Side-chain requirements of a minibinder against an actinomycete deaminase

The site considered here poses a problem of mixed chemistry. Leucines, which favor burial, lie among acidic and basic residues, which are costly to remove from water without a polar partner, and a binder must accommodate both across a helix and its neighboring loops and strands. The target is a CMP/dCMP-type deaminase domain-containing protein from Actinomycetes, and the binder is a helical protein of 63 residues. Every complex described is a model, and every binding outcome is a prediction drawn from those models, not a measurement.

Target sequence: MTGVDLDALIDACRTALLASRHEHVQVAAAASTCSGGIYTGLQVRSVTCGHCSTCAEPVAIGAALGAGADDFDACVALRLGGTAEILSPCGACREVLRDHGFRRVIVAATDSGLITATPDELLPWS

Starting binder: SRERRRILEAFERIYAVAKAGDDERAFRMLREFLRTVEDPGLRELVRDQGRSMKRRAAARRAQ

Predicted starting complex, target first:
């Protein structure tokens, strides 16, 4: 398996989040491909309609698709403020990640390493 | 926004030192920079960068 180093993916995501000019943006995501691409996206927030806001993960996927890339490998989302930087995807994003064939989702970082899960592991049985 | 840019610029300088192979200096620079960051959320982001740098440095030594 080739693909992008997971720490490089987190670094790209962190850079995108810090480079944001919009004060409402608190979440960024990054998606890597098996061919070595990295695509980032920022959450899209609506200040007047919370339901109109868009998570960062679909935005990063859309950026990759727009560039003609679809050999997805890994995804991470990062949040500024409050608690742990790495943010697990919401239920809707878990479905999107599975539908696009992501092999790994970074869900936490520890002193000894990164913790990953597949989208299926994040989606509970019904 | 000004604080986010300040952090980004610091990371660029620190990362350049680490890429040049001087991991000890890069870690020292990051630790010193962290002391200047007051916002708790941004402090955690800087700490996470440090952990990421440690993992990458350890991976290089294991080779």
């Amino acid at each position: 398996m080739t693909g992008v180093d997971l720490d490089a993916l987190i670094d790209a995501c962190r850079t995108a989040l810090l480079a944001s000019r919009h004060e409402h943006v608190q979440v960024a995501a990054a998606a890597s491909t098996c061919s070595g691409g990295i695509y980032t996206g920022l959450q899209v927030r609506s200040v007047t309609c919370g339901h109109c806001s868009t998570c960062a993960e679909p935005v990063a996927i859309g950026a990759a698709l727009g560039a003609g890339a679809d050999d997805f490998d890994a995804c991470v989302a990062l949040r500024l403020g409050g608690t742990a930087e790495i943010l697990s995807p919401c239920g809707a994003c878990r479905e999107v990640l599975r539908d696009h064939g992501f092999r790994r989702v970074i869900v936490a970082a520890t002193d000894s390493g990164l913790i990953t899960a597949t989208p299926d592991e994040l989606l509970p049985w019904s | 926004s000004r604080e986010r840019r300040r952090i980004l610029e610091a990371f660029e300088r620190i990362y350049a030192v680490a890429k040049a192979g001087d991991d000890e200096r890069a870690f020292r620079m990051l630790r010193e920079f962290l002391r200047t960051v007051e916002d708790p959320g941004l402090r955690e982001l800087v700490r996470d960068q440090g952990r990421s740098m440690k993992r990458r440095a350890a991976a290089r030594r294991a080779q």

Each mutant is made from the best design so far, the incumbent, and compared with it. All mutations are in the binder. The starting design has no reliably modeled position on the target.

Once R55Q and R56S are introduced into helix 3, the predicted interaction weakens. Two long cationic side chains give way to shorter neutral ones, but neither design docks convincingly, so no lost contact can be identified. The starting design remains the incumbent.

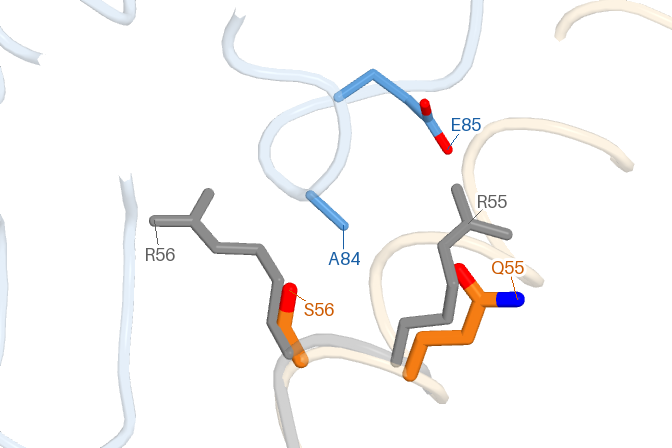
R55Q and R56S near target A84 and E85, with the old binder laid onto the new pose; in the close-ups, old side chains are gray, new ones orange and target residues blue. Here and below, any dashes link polar atoms that lie close in one sampled model; the text follows the consensus of the predictions, so the two can differ.

The mutant combining L8F in helix 1 with D48E, Q49R and R55F in helix 3 is a predicted regression from the incumbent. It adds aromatic bulk and moves a positive charge along helix 3. Its placement is still uncertain, leaving the decline unexplained, and it is discarded.

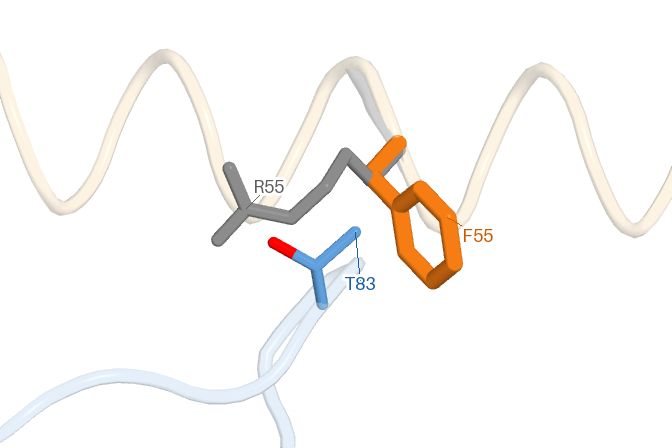
R55F near target T83, with the old binder laid onto the new pose.

L8A with Q49E seems, in the model, to hurt binding. One mutation trims a hydrophobic side chain and the other turns an amide into an acid. Without a dependable complex their effects cannot be interpreted, and the pair is dropped.

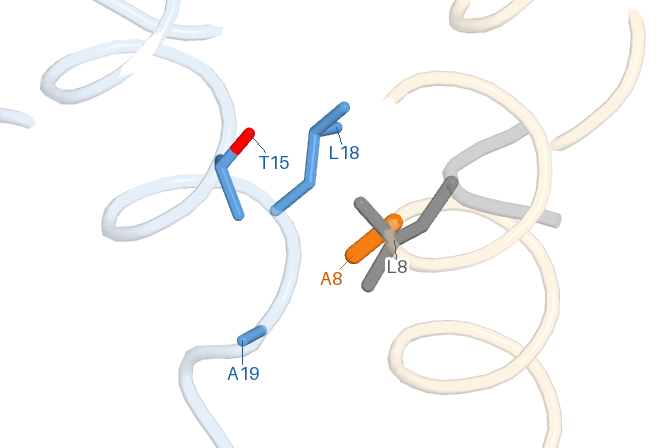
L8A with target T15, L18 and A19.

For R4M and F11L, both in helix 1, the computed verdict is worse. The helix loses a charge and an aromatic ring, and the binder still finds no settled orientation. The starting sequence stands.

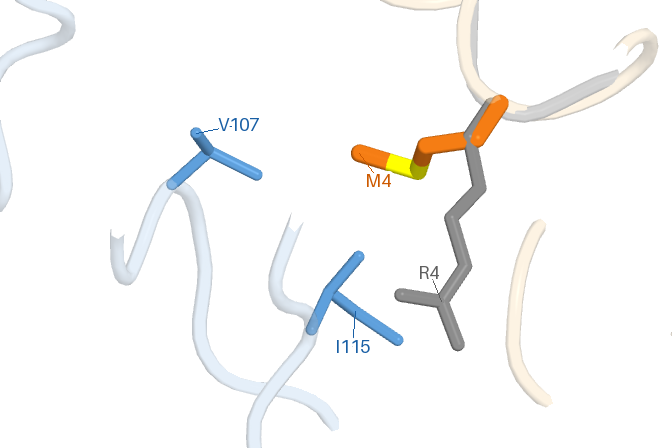
R4M near target V107 and I115, with the old binder laid onto the new pose.

Introduced into the incumbent, R5Q and Y15R produce a large gain in predicted binding. A defined complex now appears, in which binder R15, on helix 1, lies against target D11 and forms a salt bridge with it. Binder Q5 makes no consistent contact. The new charge pair, which tyrosine cannot provide, is the likelier cause, although removing the charge at position 5 may contribute. This mutant becomes the incumbent.

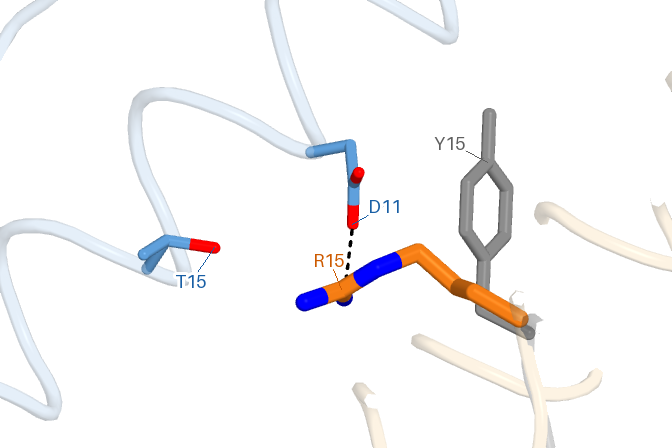
Y15R with target D11 and T15.

With R4I and R56I in place, the modeled interaction weakens sharply. In the incumbent, binder R4 hydrogen-bonds to the backbone of target L17 and V25 and rests on target L18, while binder R56 forms a salt bridge with target D5 and touches target D7. Isoleucine can supply neither polar interaction, which may explain why the mutant no longer docks reliably. It is rejected.

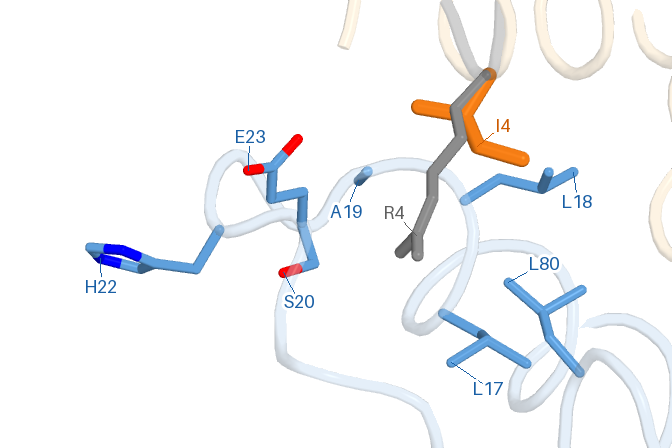
R4I near target L17, L18 and S20, with the mutant laid onto the earlier pose.

R4D with D48A represents a large predicted regression. Binder D48 lies against the like-charged target E85, so alanine might be expected to relieve repulsion. Aspartate at position 4, however, is short and cannot donate the hydrogen bonds that arginine offers the target backbone. The defined complex is lost, any benefit at position 48 is hidden, and the incumbent stays.

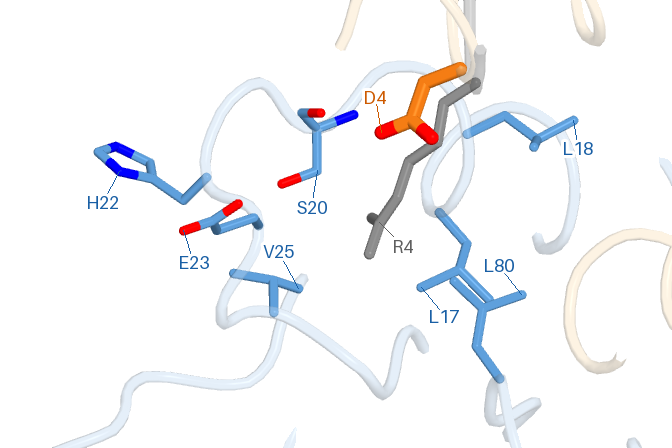
R4D near target L17, L18 and V25, with the mutant laid onto the earlier pose.

R4M with D48S appears to hurt predicted binding severely, and is also set aside. Methionine retains much of arginine's length and could cover target L18, yet the binder's placement again becomes uncertain. This suggests that the polar tip of binder R4 matters, though the accompanying loss of binder D48 prevents a firm assignment.

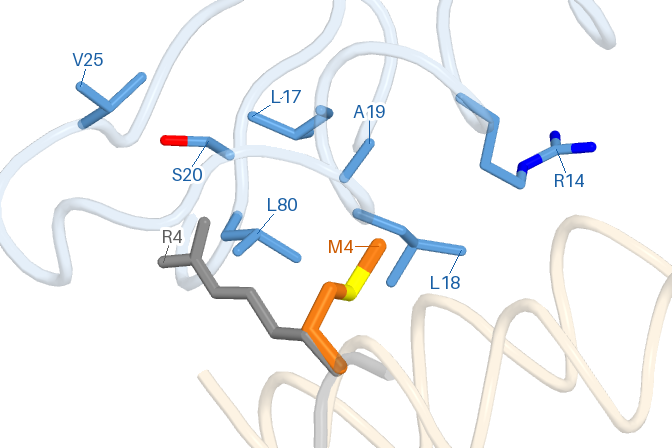
R4M near target L17, L18 and V25, with the mutant laid onto the earlier pose.

The computed call on L8Y and G41A is better. Tyrosine at binder position 8 covers the same target residues as leucine, namely T15, L18 and A19. In helix 3, binder G41 only grazes target L80 and G81, whereas alanine sets a methyl group against that leucine and generally favors a helix. Either mutation could account for the gain, which comes despite a lost hydrogen bond between binder S52 and target D7. Both are carried forward.

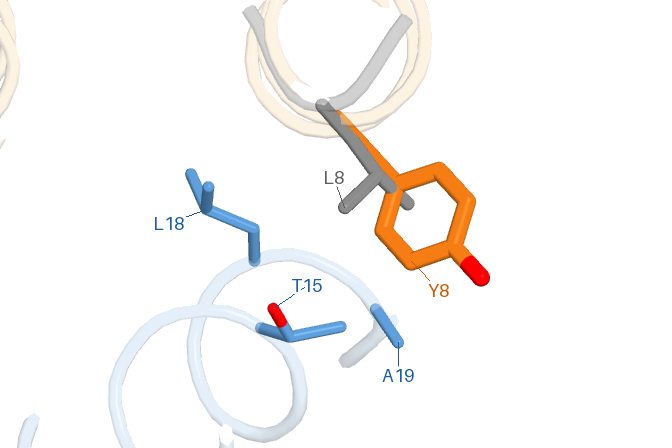
L8Y with target T15, L18 and A19.

Placed in this incumbent, R15L and R55K produce a large loss in predicted binding. Binder R15 pairs with target D11 and hydrogen-bonds to target T15, and binder R55 pairs with target D7 while lying against target L114. Leucine cannot make the polar contacts, and lysine keeps the charge but lacks the broad guanidinium group. Either could explain the loss of a stable pose, and neither is kept.

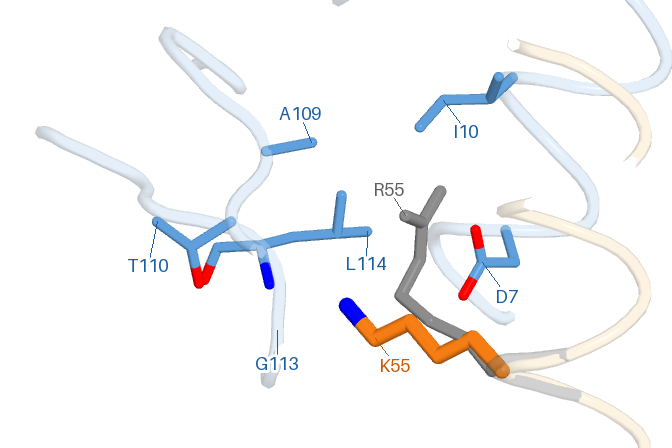
R55K near target D7, G113 and L114, with the mutant laid onto the earlier pose.

Once R4F, Y8V, R15N and Q49D are introduced, the predicted interaction becomes far weaker. The mutations remove two interface arginines, shrink the side chain over target L18, and replace the amide that hydrogen-bonds to target R14. Aspartate might pair with that target arginine, but no credible complex remains to show it. Blame cannot be apportioned, and the incumbent is unchanged.

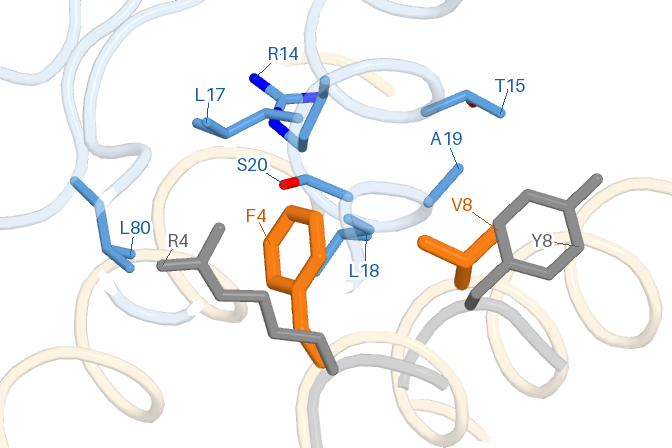
R4F and Y8V near target T15, L17 and L18, with the mutant laid onto the earlier pose.

S1T with L45M is predicted to fall far below the incumbent. The complex nevertheless persists. Threonine at the binder's amino terminus packs against target E23, which serine only brushes, and methionine in helix 3 keeps the leucine's contacts with target R14, L18 and L80 while reaching G81. Binder S52 shifts its hydrogen bond from target R14 to D7, binder E44 meets target A84, and binder D48 leaves target E85. These changes do not readily explain so large a loss, and the mutant is discarded.

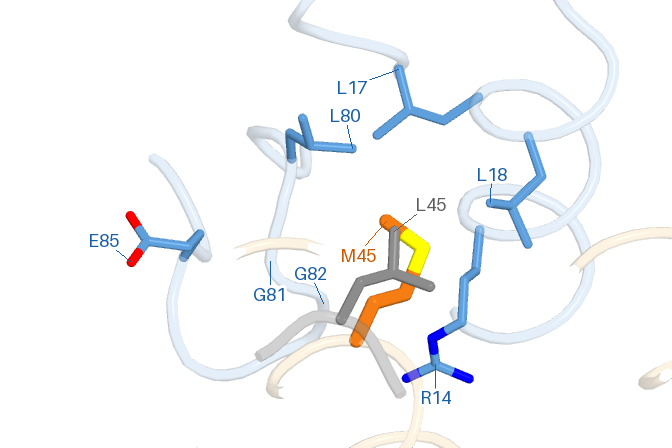
L45M with target R14, L18, L80 and G81.

Together, I7V, Y8A, E9R and R56Q seem to help binding in the model. The smaller binder V7 and A8 both still touch target L18, although position 8 gives up target T15 and A19. Binder R9 has no steady partner, and binder Q56 keeps contact with target D7 but not target A8. Elsewhere, binder L45 reaches target E85 and binder D48 gains a backbone hydrogen bond with target R14, which now packs less against binder Q49 and lies near the like-charged binder R15. Smaller side chains may let the helices seat better, but no mutation can be credited alone. All four enter the incumbent.

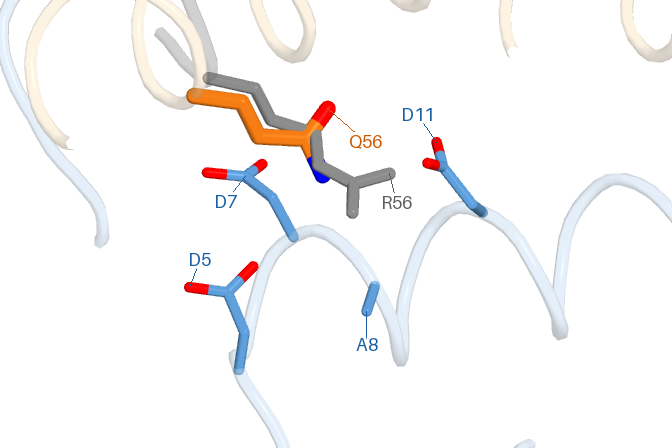
R56Q with target D5, D7, A8 and D11.

For Q5R, F11L, R55K and Q56Y, the predicted verdict is much worse. Position 5 regains a positive charge where it skims target R21, and the binder ring that rests on target L18 is removed. Binder R55, which spans target D7, G113 and L114, becomes lysine, and a bulky tyrosine replaces the glutamine beside target D7. Repulsion, poorer packing and crowding are all plausible reasons that docking becomes unreliable. None of the mutations is retained.

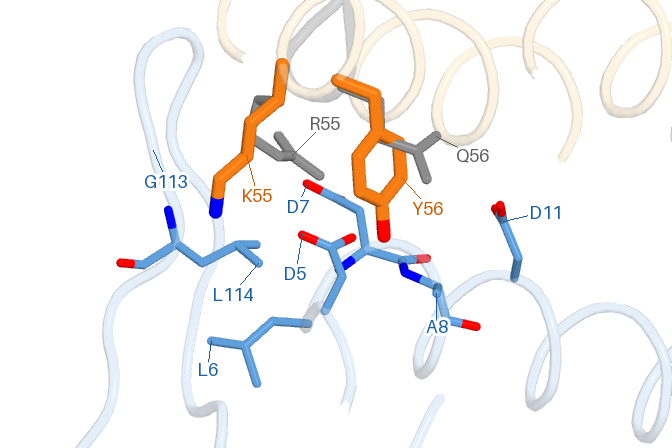
R55K and Q56Y near target D7, G113 and L114, with the mutant laid onto the earlier pose.

Added to the incumbent, R4W and R55N cause a steep drop in predicted binding. Tryptophan offers hydrophobic surface but cannot reproduce arginine's hydrogen bonding to the target backbone, and asparagine is short and has no charge to pair with target D7. With both helices altered, the binder has no dependable placement, and the mutant is rejected.

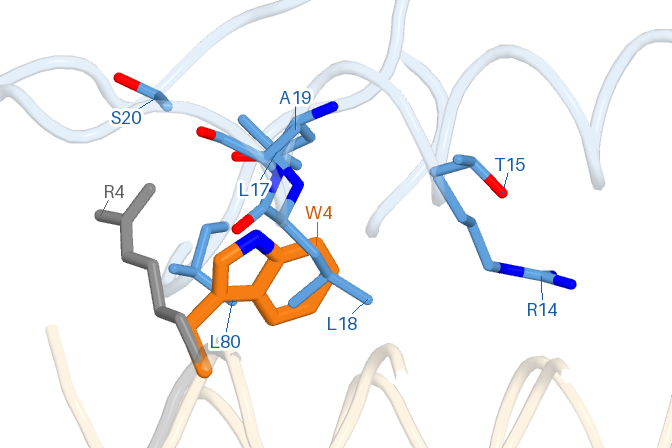
R4W near target L17, L18 and S20, with the mutant laid onto the earlier pose.

When R4Y and L45H are introduced, the modeled interaction weakens greatly. Binder L45 sits among target R14, L18, L80 and E85, where a polar imidazole is probably a poor substitute against the leucines. Tyrosine meanwhile replaces the arginine that grips the target backbone. No well-defined complex survives, and the incumbent holds.

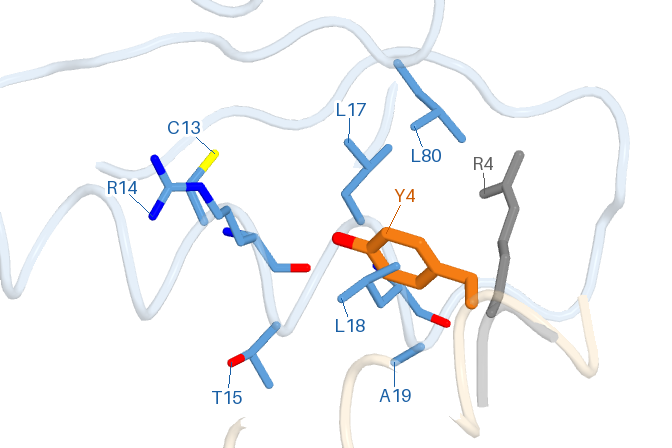
R4Y near target L17, L18 and L80, with the mutant laid onto the earlier pose.

A41S with L45I marks a predicted step down from the incumbent. Both new side chains keep their predecessors' partners, and binder F11 gains contact with target R14, but the backbone hydrogen bond between binder D48 and target R14 disappears. A hydroxyl beside target L80, or isoleucine's branching close to the helix backbone, may slightly spoil the fit. The pair is not adopted.

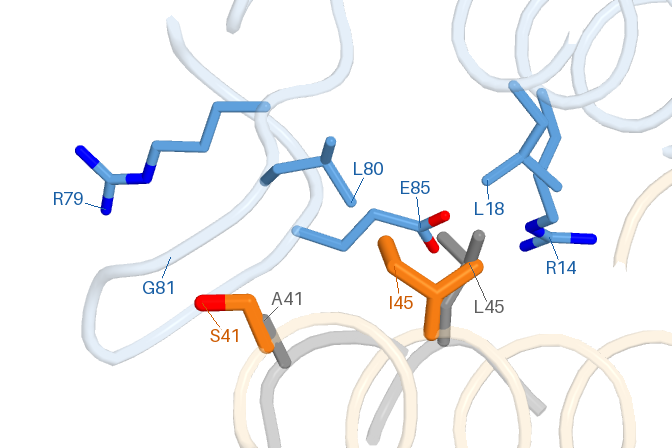
L45I and A41S with target R14, L18, L80 and E85.

R4Y with L45A appears to harm predicted binding severely. Alanine is too small to bridge target L18 and L80 as leucine does, and the hydrogen bonds of binder R4 are again forfeited. The pose becomes uncertain, as it does with histidine at position 45, so the shared tyrosine could be responsible in both cases. The incumbent is retained.

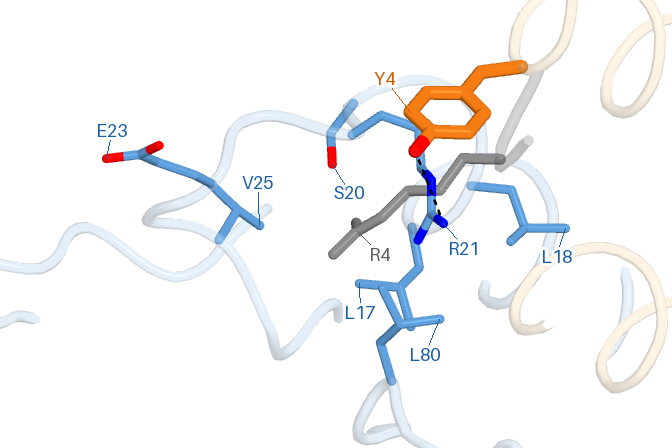
R4Y near target L17, L18 and V25, with the mutant laid onto the earlier pose.

The best design overall therefore carries R5Q, I7V, L8A, E9R, Y15R, G41A and R56Q relative to the start. It has a confidently modeled interface and far better predicted binding.

Final binder: SRERQRVARAFERIRAVAKAGDDERAFRMLREFLRTVEDPALRELVRDQGRSMKRQAAARRAQ

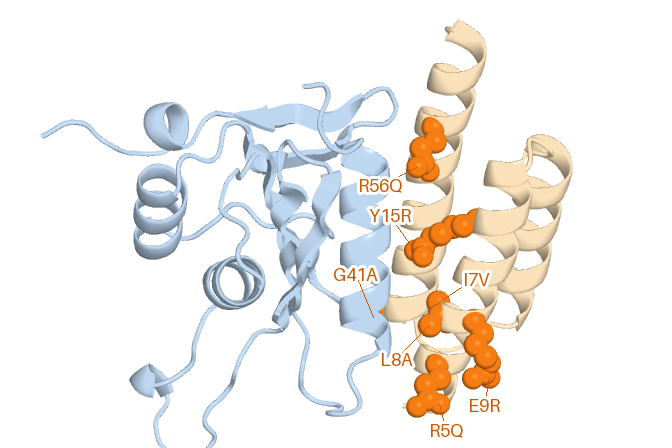
The final complex, with the target pale blue, the binder pale orange and side chains that differ from the start shown as orange spheres.

The predictions favor a hydrophobic center held in place by arginines. Binder V7, A8, F11 and L45 gather on target L18, and binder A41, L42 and L45 cover target L80. Small side chains suffice at positions 7, 8 and 41, while every mutant that replaces leucine at 45 fares worse. Around this center, binder R4 hydrogen-bonds to the backbone of target L17 and V25, binder R15 pairs with target D11, and binder R55 pairs with target D7. Polar binder residues D48, Q49 and S52 hydrogen-bond with target R14, and position 56 tolerates a neutral amide.

The models argue against replacing those three arginines, whether with hydrophobic, acidic or neutral polar residues or, at position 55, with lysine. They give no support to removing binder D48 merely because it lies near target E85, or to treating methionine and isoleucine as equivalents of binder L45. Since every mutant carries several mutations, these preferences remain inferences from combinations.